# Designing a nanobody against a Paenibacillus glutaredoxin domain

The target is a glutaredoxin domain-containing protein from Paenibacillus.

Target sequence: MKIITVYTMPNCVYCTRIKEWLMENQIKYKEVGSNEIVDTDLIDTIQGFPFTIVKEENGDEHTVLGFNIDMLQKLI

Starting nanobody, numbered sequentially along the chain: QVQLQESGGGLVQAGGSLRLSCVASGRTISDDFMVWFRQAPGKERKFVAAIMGSSTLYAESVKGRFTISRDNAKNTVHLQMNSLKPEDTAVYYCHSWDGSGQNAYWGKGTQVTVSS

This is the structural model for those sequences.
Amino acid sequence: MKIITVYTMPNCVYCTRIKEWLMENQIKYKEVGSNEIVDTDLIDTIQGFPFTIVKEENGDEHTVLGFNIDMLQKLI
Amino acid sequence: QVQLQESGGGLVQAGGSLRLSCVASGRTISDDFMVWFRQAPGKERKFVAAIMGSSTLYAESVKGRFTISRDNAKNTVHLQMNSLKPEDTAVYYCHSWDGSGQNAYWGKGTQVTVSS
Repeated sequence: MKIITVYTMPNCVYCTRIKEWLMENQIKYKEVGSNEIVDTDLIDTIQGFPFTIVKEENGDEHTVLGFNIDMLQKLI
Repeated sequence: QVQLQESGGGLVQAGGSLRLSCVASGRTISDDFMVWFRQAPGKERKFVAAIMGSSTLYAESVKGRFTISRDNAKNTVHLQMNSLKPEDTAVYYCHSWDGSGQNAYWGKGTQVTVSS
């Protein structure tokens, strides 16, 4: 089972759009706001918001930067 | 054509301050996620600070010492760097991101060198 986590910031238009897309497609996901990120190594790698981490059962992680539905569809 | 131009770098003694600026042209950045990154010699580029609207985020190593701000009238982002340490030595890059997955822009960088 894949674990999908969407990282967001306040007042972020594409953060709203990616959540709407996930809900419209009935994709279960966890949202983490920028003020809730506790992993300091993750913070060091941030390039922008939103970003989505798809974690596979085998532990592999894939990061999707921004509102990139084509890439998300390939991973989900 | 979008361009980001950083300025304000230089040589400063530990404990000193510098103020970086990033001026954007070819695109209005008021709705962008604006980020400062830094890259020390031989290291990967690392996140420093970001601003989106009035919301900010800082790397733990700079929290309390650095302040990001935006002047939308001048299409400019600033990084005020106080209490500088030798480990802050790096090339500092401005980055603009609209969240679409397709529009991301980088400046050419400005060198900050902190001597002990």

Every structure and every effect on binding described here is a computed prediction, not a measurement.

## CDR1 and CDR3 at the target's Q47–F49 loop

What does F33H+G99F do to the starting design, our first reference? The binder's F33 rests against target M9, Q47, G48 and F49, while G99 makes a backbone-to-backbone hydrogen bond with target F67. The candidate underperforms by a wide margin in silico and has no reliable docked structure. A more polar ring at 33 or added bulk at 99 could be responsible.

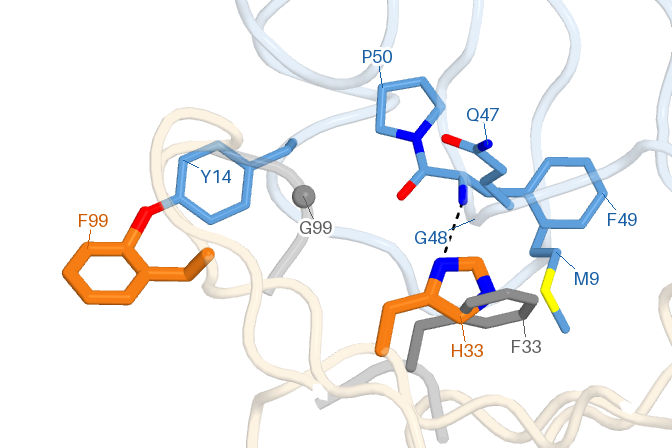
F33H+G99F near target M9, Y14 and Q47–P50, with old side chains in gray, new ones in orange and target residues in blue. The close-ups each come from a single predicted structure, whose polar contacts are dashed; the text counts only contacts that most of the models share.

How does L57M+W97S fare? In the binder, L57 contacts target S34 and F49, and W97 lies against G48, L65 and G66 while hydrogen-bonding to the F49 backbone. This pair strongly outperforms the reference in silico and replaces it. M57 meets target M9 and F49, and S97 hydrogen-bonds to the Q47 backbone. Binder F33 gains target I46, and binder H95 gains Q47. Removing the large indole may let the target's loop settle closer, although flexible M57 could contribute too.

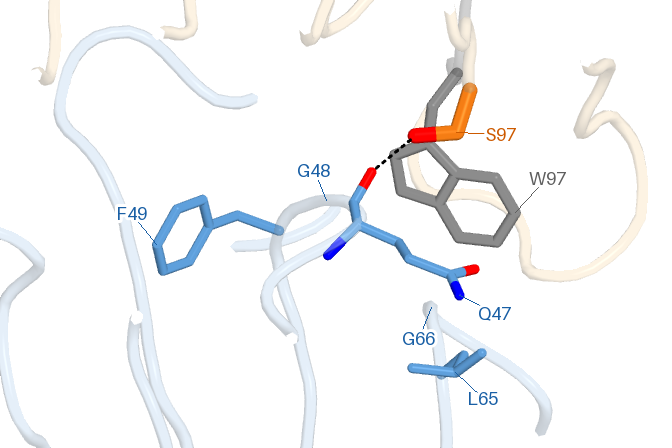
W97S beside target Q47, G48, F49, L65 and G66.

## CDR2 and the target's M9–C12 loop

What follows from M52F+S54R? Binder M52 touches target M9 and C12, whereas S54 has no lasting partner. In silico the candidate outperforms the reference, so both mutations are carried forward. F52 covers target N11 as well as M9 and C12, and framework F47 picks up target I46. A flat ring plausibly suits this sulfur-containing patch. R54 still has no lasting contact, but its share of the gain is not tested separately.

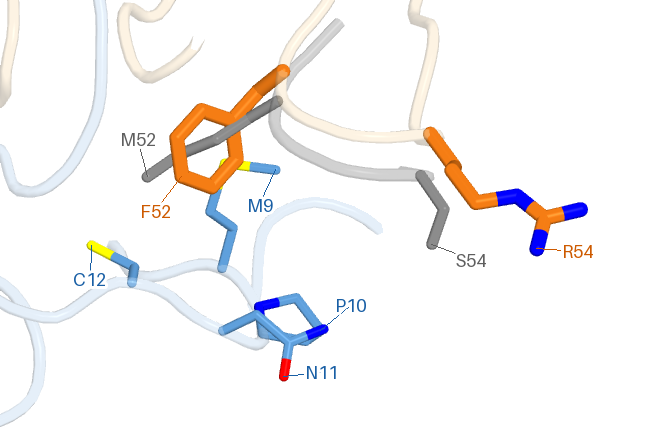
M52F+S54R with target M9, P10, N11 and C12.

Is there a place for charge, as in F52D+G99K? The binder's F52 covers target M9, N11 and C12, and G99 bonds to the F67 backbone. The result underperforms severely in silico, without a credible binding mode, and is dropped. Either charge may be costly to bury, and lysine also adds bulk where glycine has no side chain.

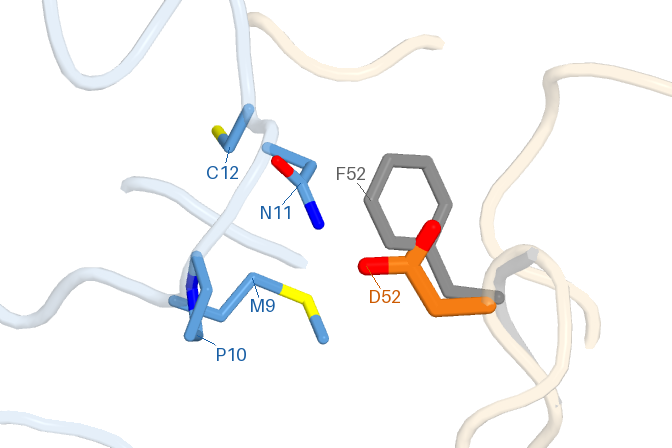
F52D, laid onto the earlier design's pose, beside target M9–C12.

What about V35N+S55W? Binder V35, in CDR1, sits against target Q47, and S55 only grazes M9. The candidate greatly underperforms in silico and cannot be placed on the target with confidence. Asparagine may disturb a snug nonpolar contact, or tryptophan may be too large for its spot in CDR2.

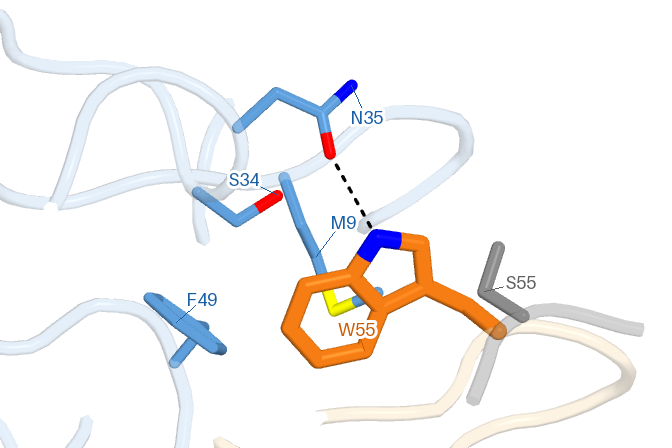
S55W near target M9, S34, N35 and F49.

How do the larger side chains of F52W+S100L compare? Binder F52 spans target M9, N11 and C12, while S100 in CDR3 touches Y14. This candidate underperforms in silico, and the reference stays. L100 reaches target F67 in addition to Y14, but W52 keeps only M9. The indole's apparent poor fit against N11 and C12 may outweigh anything leucine adds.

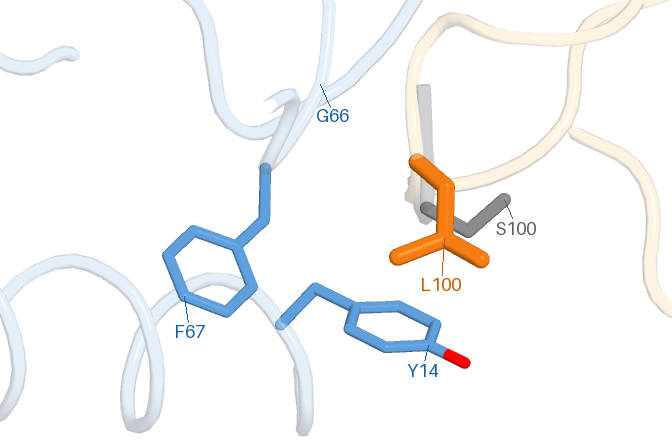
S100L with target Y14, G66 and F67.

## CDR1 and its neighbouring loops

What is the effect of F33L+G101N? The binder's F33 now contacts target M9 and the stretch from I46 to F49, and G101 skims L65 through N68. In silico the pair underperforms heavily, leaving no trustworthy model of the complex. Leucine may not fill the space of the aromatic ring, or asparagine may hinder a CDR3 shape that glycine allows.

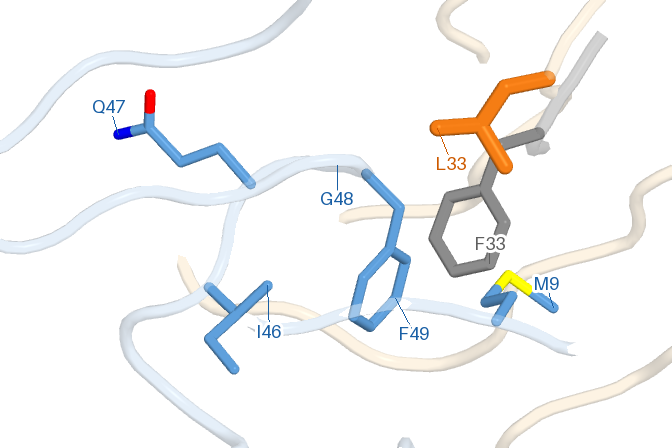
F33L among target M9, I46, Q47, G48 and F49.

And with F33L+F52Y? These two binder phenylalanines share target M9, with F33 extending to I46–F49 and F52 to N11 and C12. The candidate underperforms by a large margin in silico, again with no dependable placement. F33L is common to this candidate and the previous one, which casts suspicion on it without isolating it.

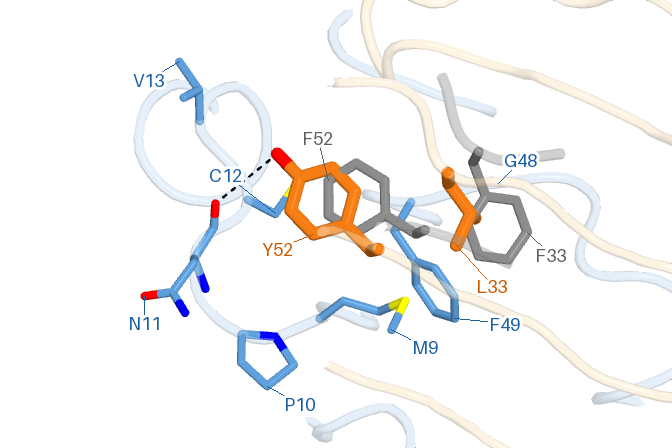
F33L+F52Y with target M9–V13, G48 and F49.

How does F52Y+H95F behave? Binder F52 lies on target M9, N11 and C12, and H95 both presses on Q47 and hydrogen-bonds to it. The combination underperforms in silico and is set aside. Y52 retains only M9, as tryptophan did, suggesting little room for more than a phenyl ring. F95 still touches Q47, but its side chain cannot make the hydrogen bond. Either loss could matter.

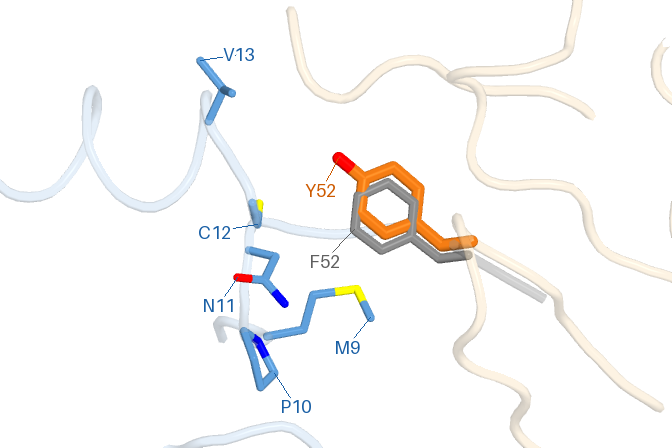
F52Y beside target M9, P10, N11, C12 and V13.

## CDR3 between the target's Y14, Q47 and F67

What does S100V do alone? The binder's S100 leans on target Y14. The candidate ties with the reference in silico and is not adopted. V100 likewise touches only Y14, so the serine hydroxyl seems dispensable. Elsewhere, gains and losses may cancel: binder S55 and F47 add hydrogen bonds to target P10 and D44, while F52 loses M9 and N11 and F33 loses I46.

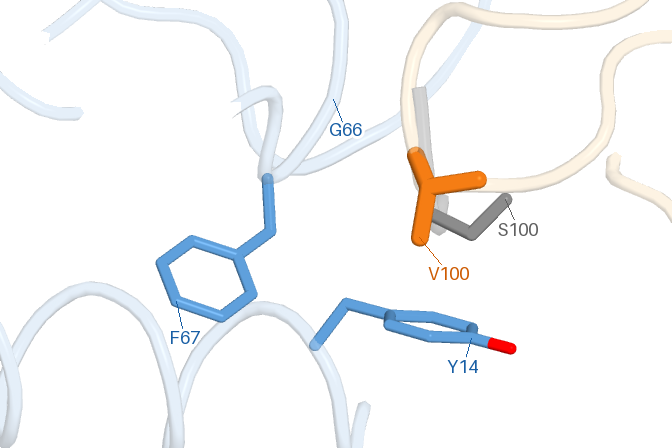
S100V near target Y14, G66 and F67.

What happens when V35L+G99A adds one carbon at each site? Binder V35 contacts target Q47, and G99 pairs with the F67 backbone. The candidate underperforms sharply in silico. Both interactions survive, A99 touches target Y14, and binder K46 forms a salt bridge with target D44. However, binder F33 loses I46 and Q47. The added bulk may shift the binder or strain CDR3, but the contacts give no clear explanation.

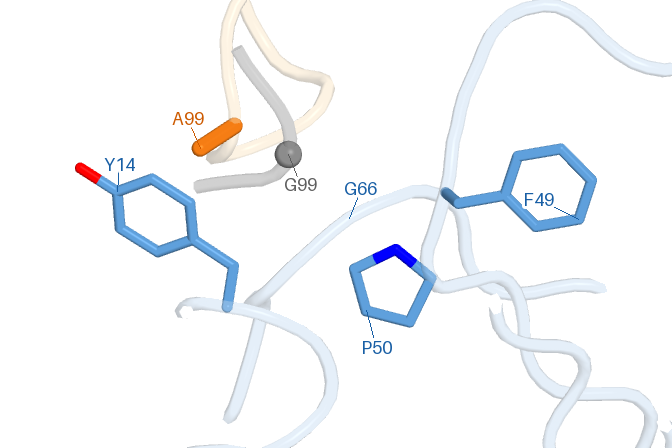
G99A among target Y14, F49, P50 and G66.

How does CDR3 respond to G99R+G101L? Binder G99 holds the backbone bond to target F67, and G101 lightly brushes L65–N68. In silico this candidate greatly underperforms the reference. R99 touches target Y14 but gives up the backbone bond, while L101 settles against G48, F49, L65 and G66. Framework F37 and F47 lose some target contacts, although the salt bridge to D44 appears again. The new side chains probably displace the loop from its close approach.

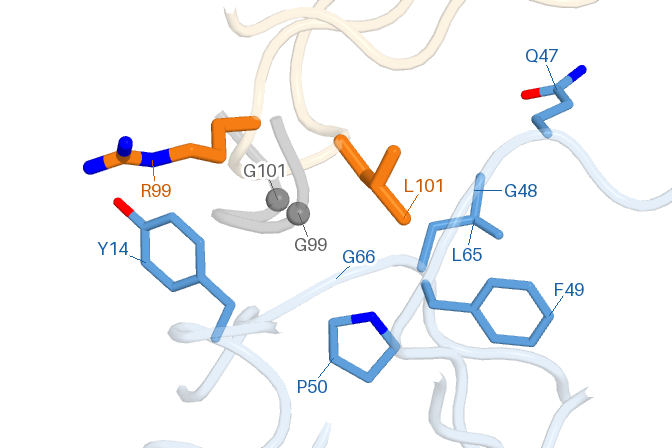
G99R+G101L with target Y14, Q47–P50, L65 and G66.

What comes of S55L+S97R? The binder's S55 is at the fringe of target M9, and S97 hydrogen-bonds to the Q47 backbone. The pair underperforms drastically in silico, and no convincing complex emerges. A long, charged arginine may crowd the place where serine fits, though leucine at 55 may also be at fault.

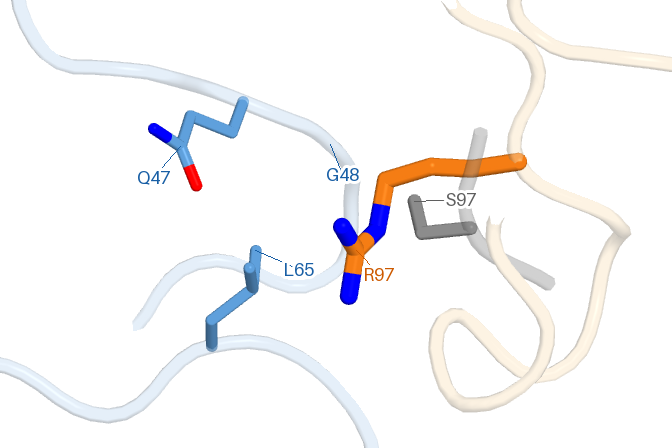
S97R beside target Q47, G48 and L65.

How does F52A+S97N compare? Binder F52 covers target M9, N11 and C12, and S97 bonds to the Q47 backbone. By a wide margin, the candidate underperforms in silico. A52 reaches only M9, and N97 merely grazes Q47 and G48, without the hydrogen bond. Two separate anchors thus appear to loosen at once.

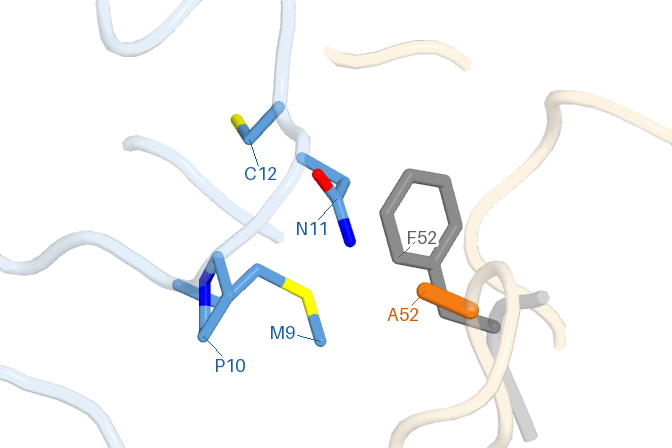
F52A with target M9, P10, N11 and C12.

What does G99Y do by itself? Binder G99 engages target F67 through the backbone alone. This single mutation underperforms severely in silico. Y99 preserves that bond and lies against target Y14 and F67, but binder S100 loses Y14 and F52 loses N11. Every replacement tried at 99, even alanine, belongs to a much poorer candidate, which suggests that the loop needs glycine's small size or backbone freedom.

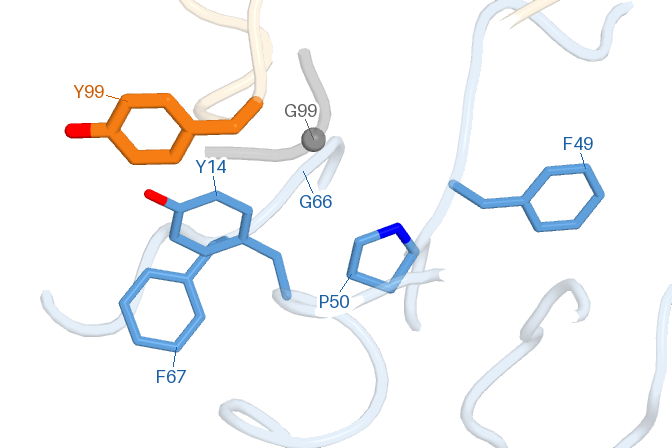
G99Y among target Y14, F49, P50, G66 and F67.

How does H95Y fare alone? The binder's H95 touches and hydrogen-bonds to target Q47. The candidate underperforms heavily in silico, with no reliable docking arrangement. Since the earlier candidate carrying F95 still docks, tyrosine's extra hydroxyl may exceed the available space or be left without a partner.

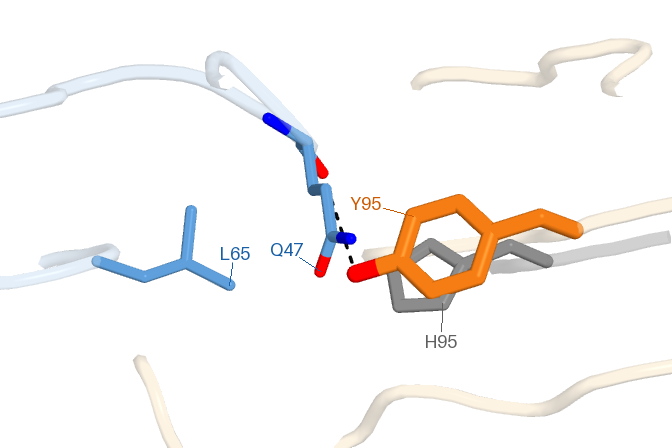
H95Y near target Q47 and L65.

What does S100Y bring? Binder S100 contacts only target Y14. In silico the candidate outperforms the reference and takes its place. Y100 rests against target Y14 and F67 and hydrogen-bonds to R17, so a long aromatic side chain with a polar tip seems to reach partners that valine cannot. Binder F52 gains Y14, while F33 loses I46 and Q47. The salt bridge from binder K46 to target D44 also forms, but its presence in poorer candidates argues against it being the main cause.

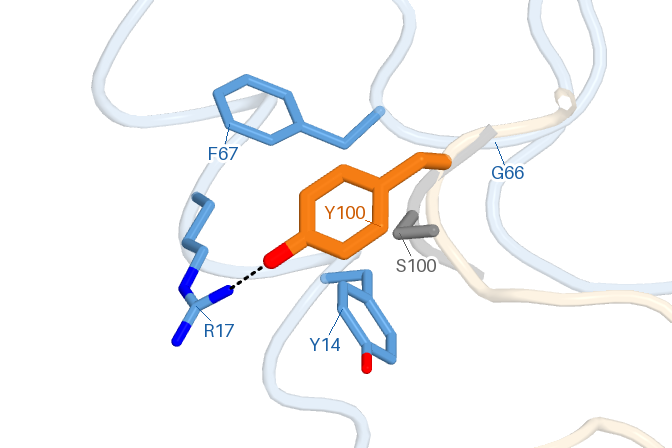
S100Y with target Y14, R17, G66 and F67.

## The whole interface

The best design carries M52F+S54R+L57M+W97S+S100Y. It strongly outperforms the starting nanobody in silico, and its interface is predicted with confidence.

Final sequence: QVQLQESGGGLVQAGGSLRLSCVASGRTISDDFMVWFRQAPGKERKFVAAIFGRSTMYAESVKGRFTISRDNAKNTVHLQMNSLKPEDTAVYYCHSSDGYGQNAYWGKGTQVTVSS

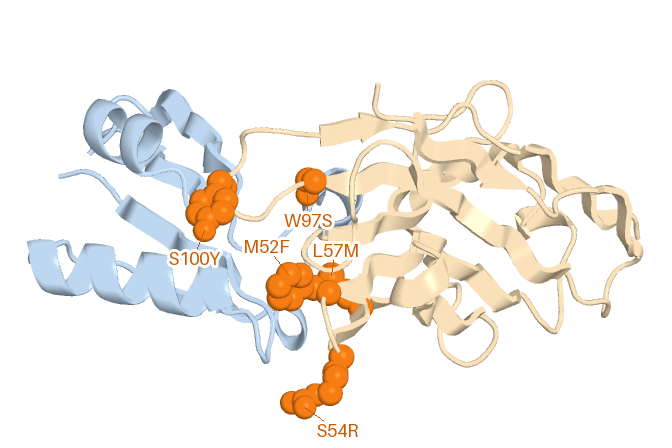
The final complex, with the target in pale blue, the binder in pale orange and side chains that differ from the start as orange spheres.

In CDR3, the predictions favor serine at 97 to bond with the target's Q47 backbone, histidine at 95 beside Q47, and glycine at 99 against the F67 backbone. At 100 they favor tyrosine, which spans target Y14, F67 and R17. The evidence is cleanest at 95, 99 and 100, where single mutations are tested.

In the other loops, the predictions favor phenylalanine at binder 33, over target G48 and F49, and at 52, over C12 and Y14. Binder V35 provides a compact contact with target Q47, and M57 a flexible nonpolar one with I43, I46 and F49. Framework K46 and F47, never varied here, engage target D44 and its surroundings.

The predictions argue against any side chain tried at binder 99 and against tyrosine at 95. With less certainty, because the mutations come in pairs, they disfavor replacing F33 or V35, enlarging S55, S97 or G101, and putting a charged, tiny or oversized residue at 52. Extra contacts alone do not improve predicted binding. This target appears to want small residues where the backbones approach, with aromatic rings on the surfaces alongside.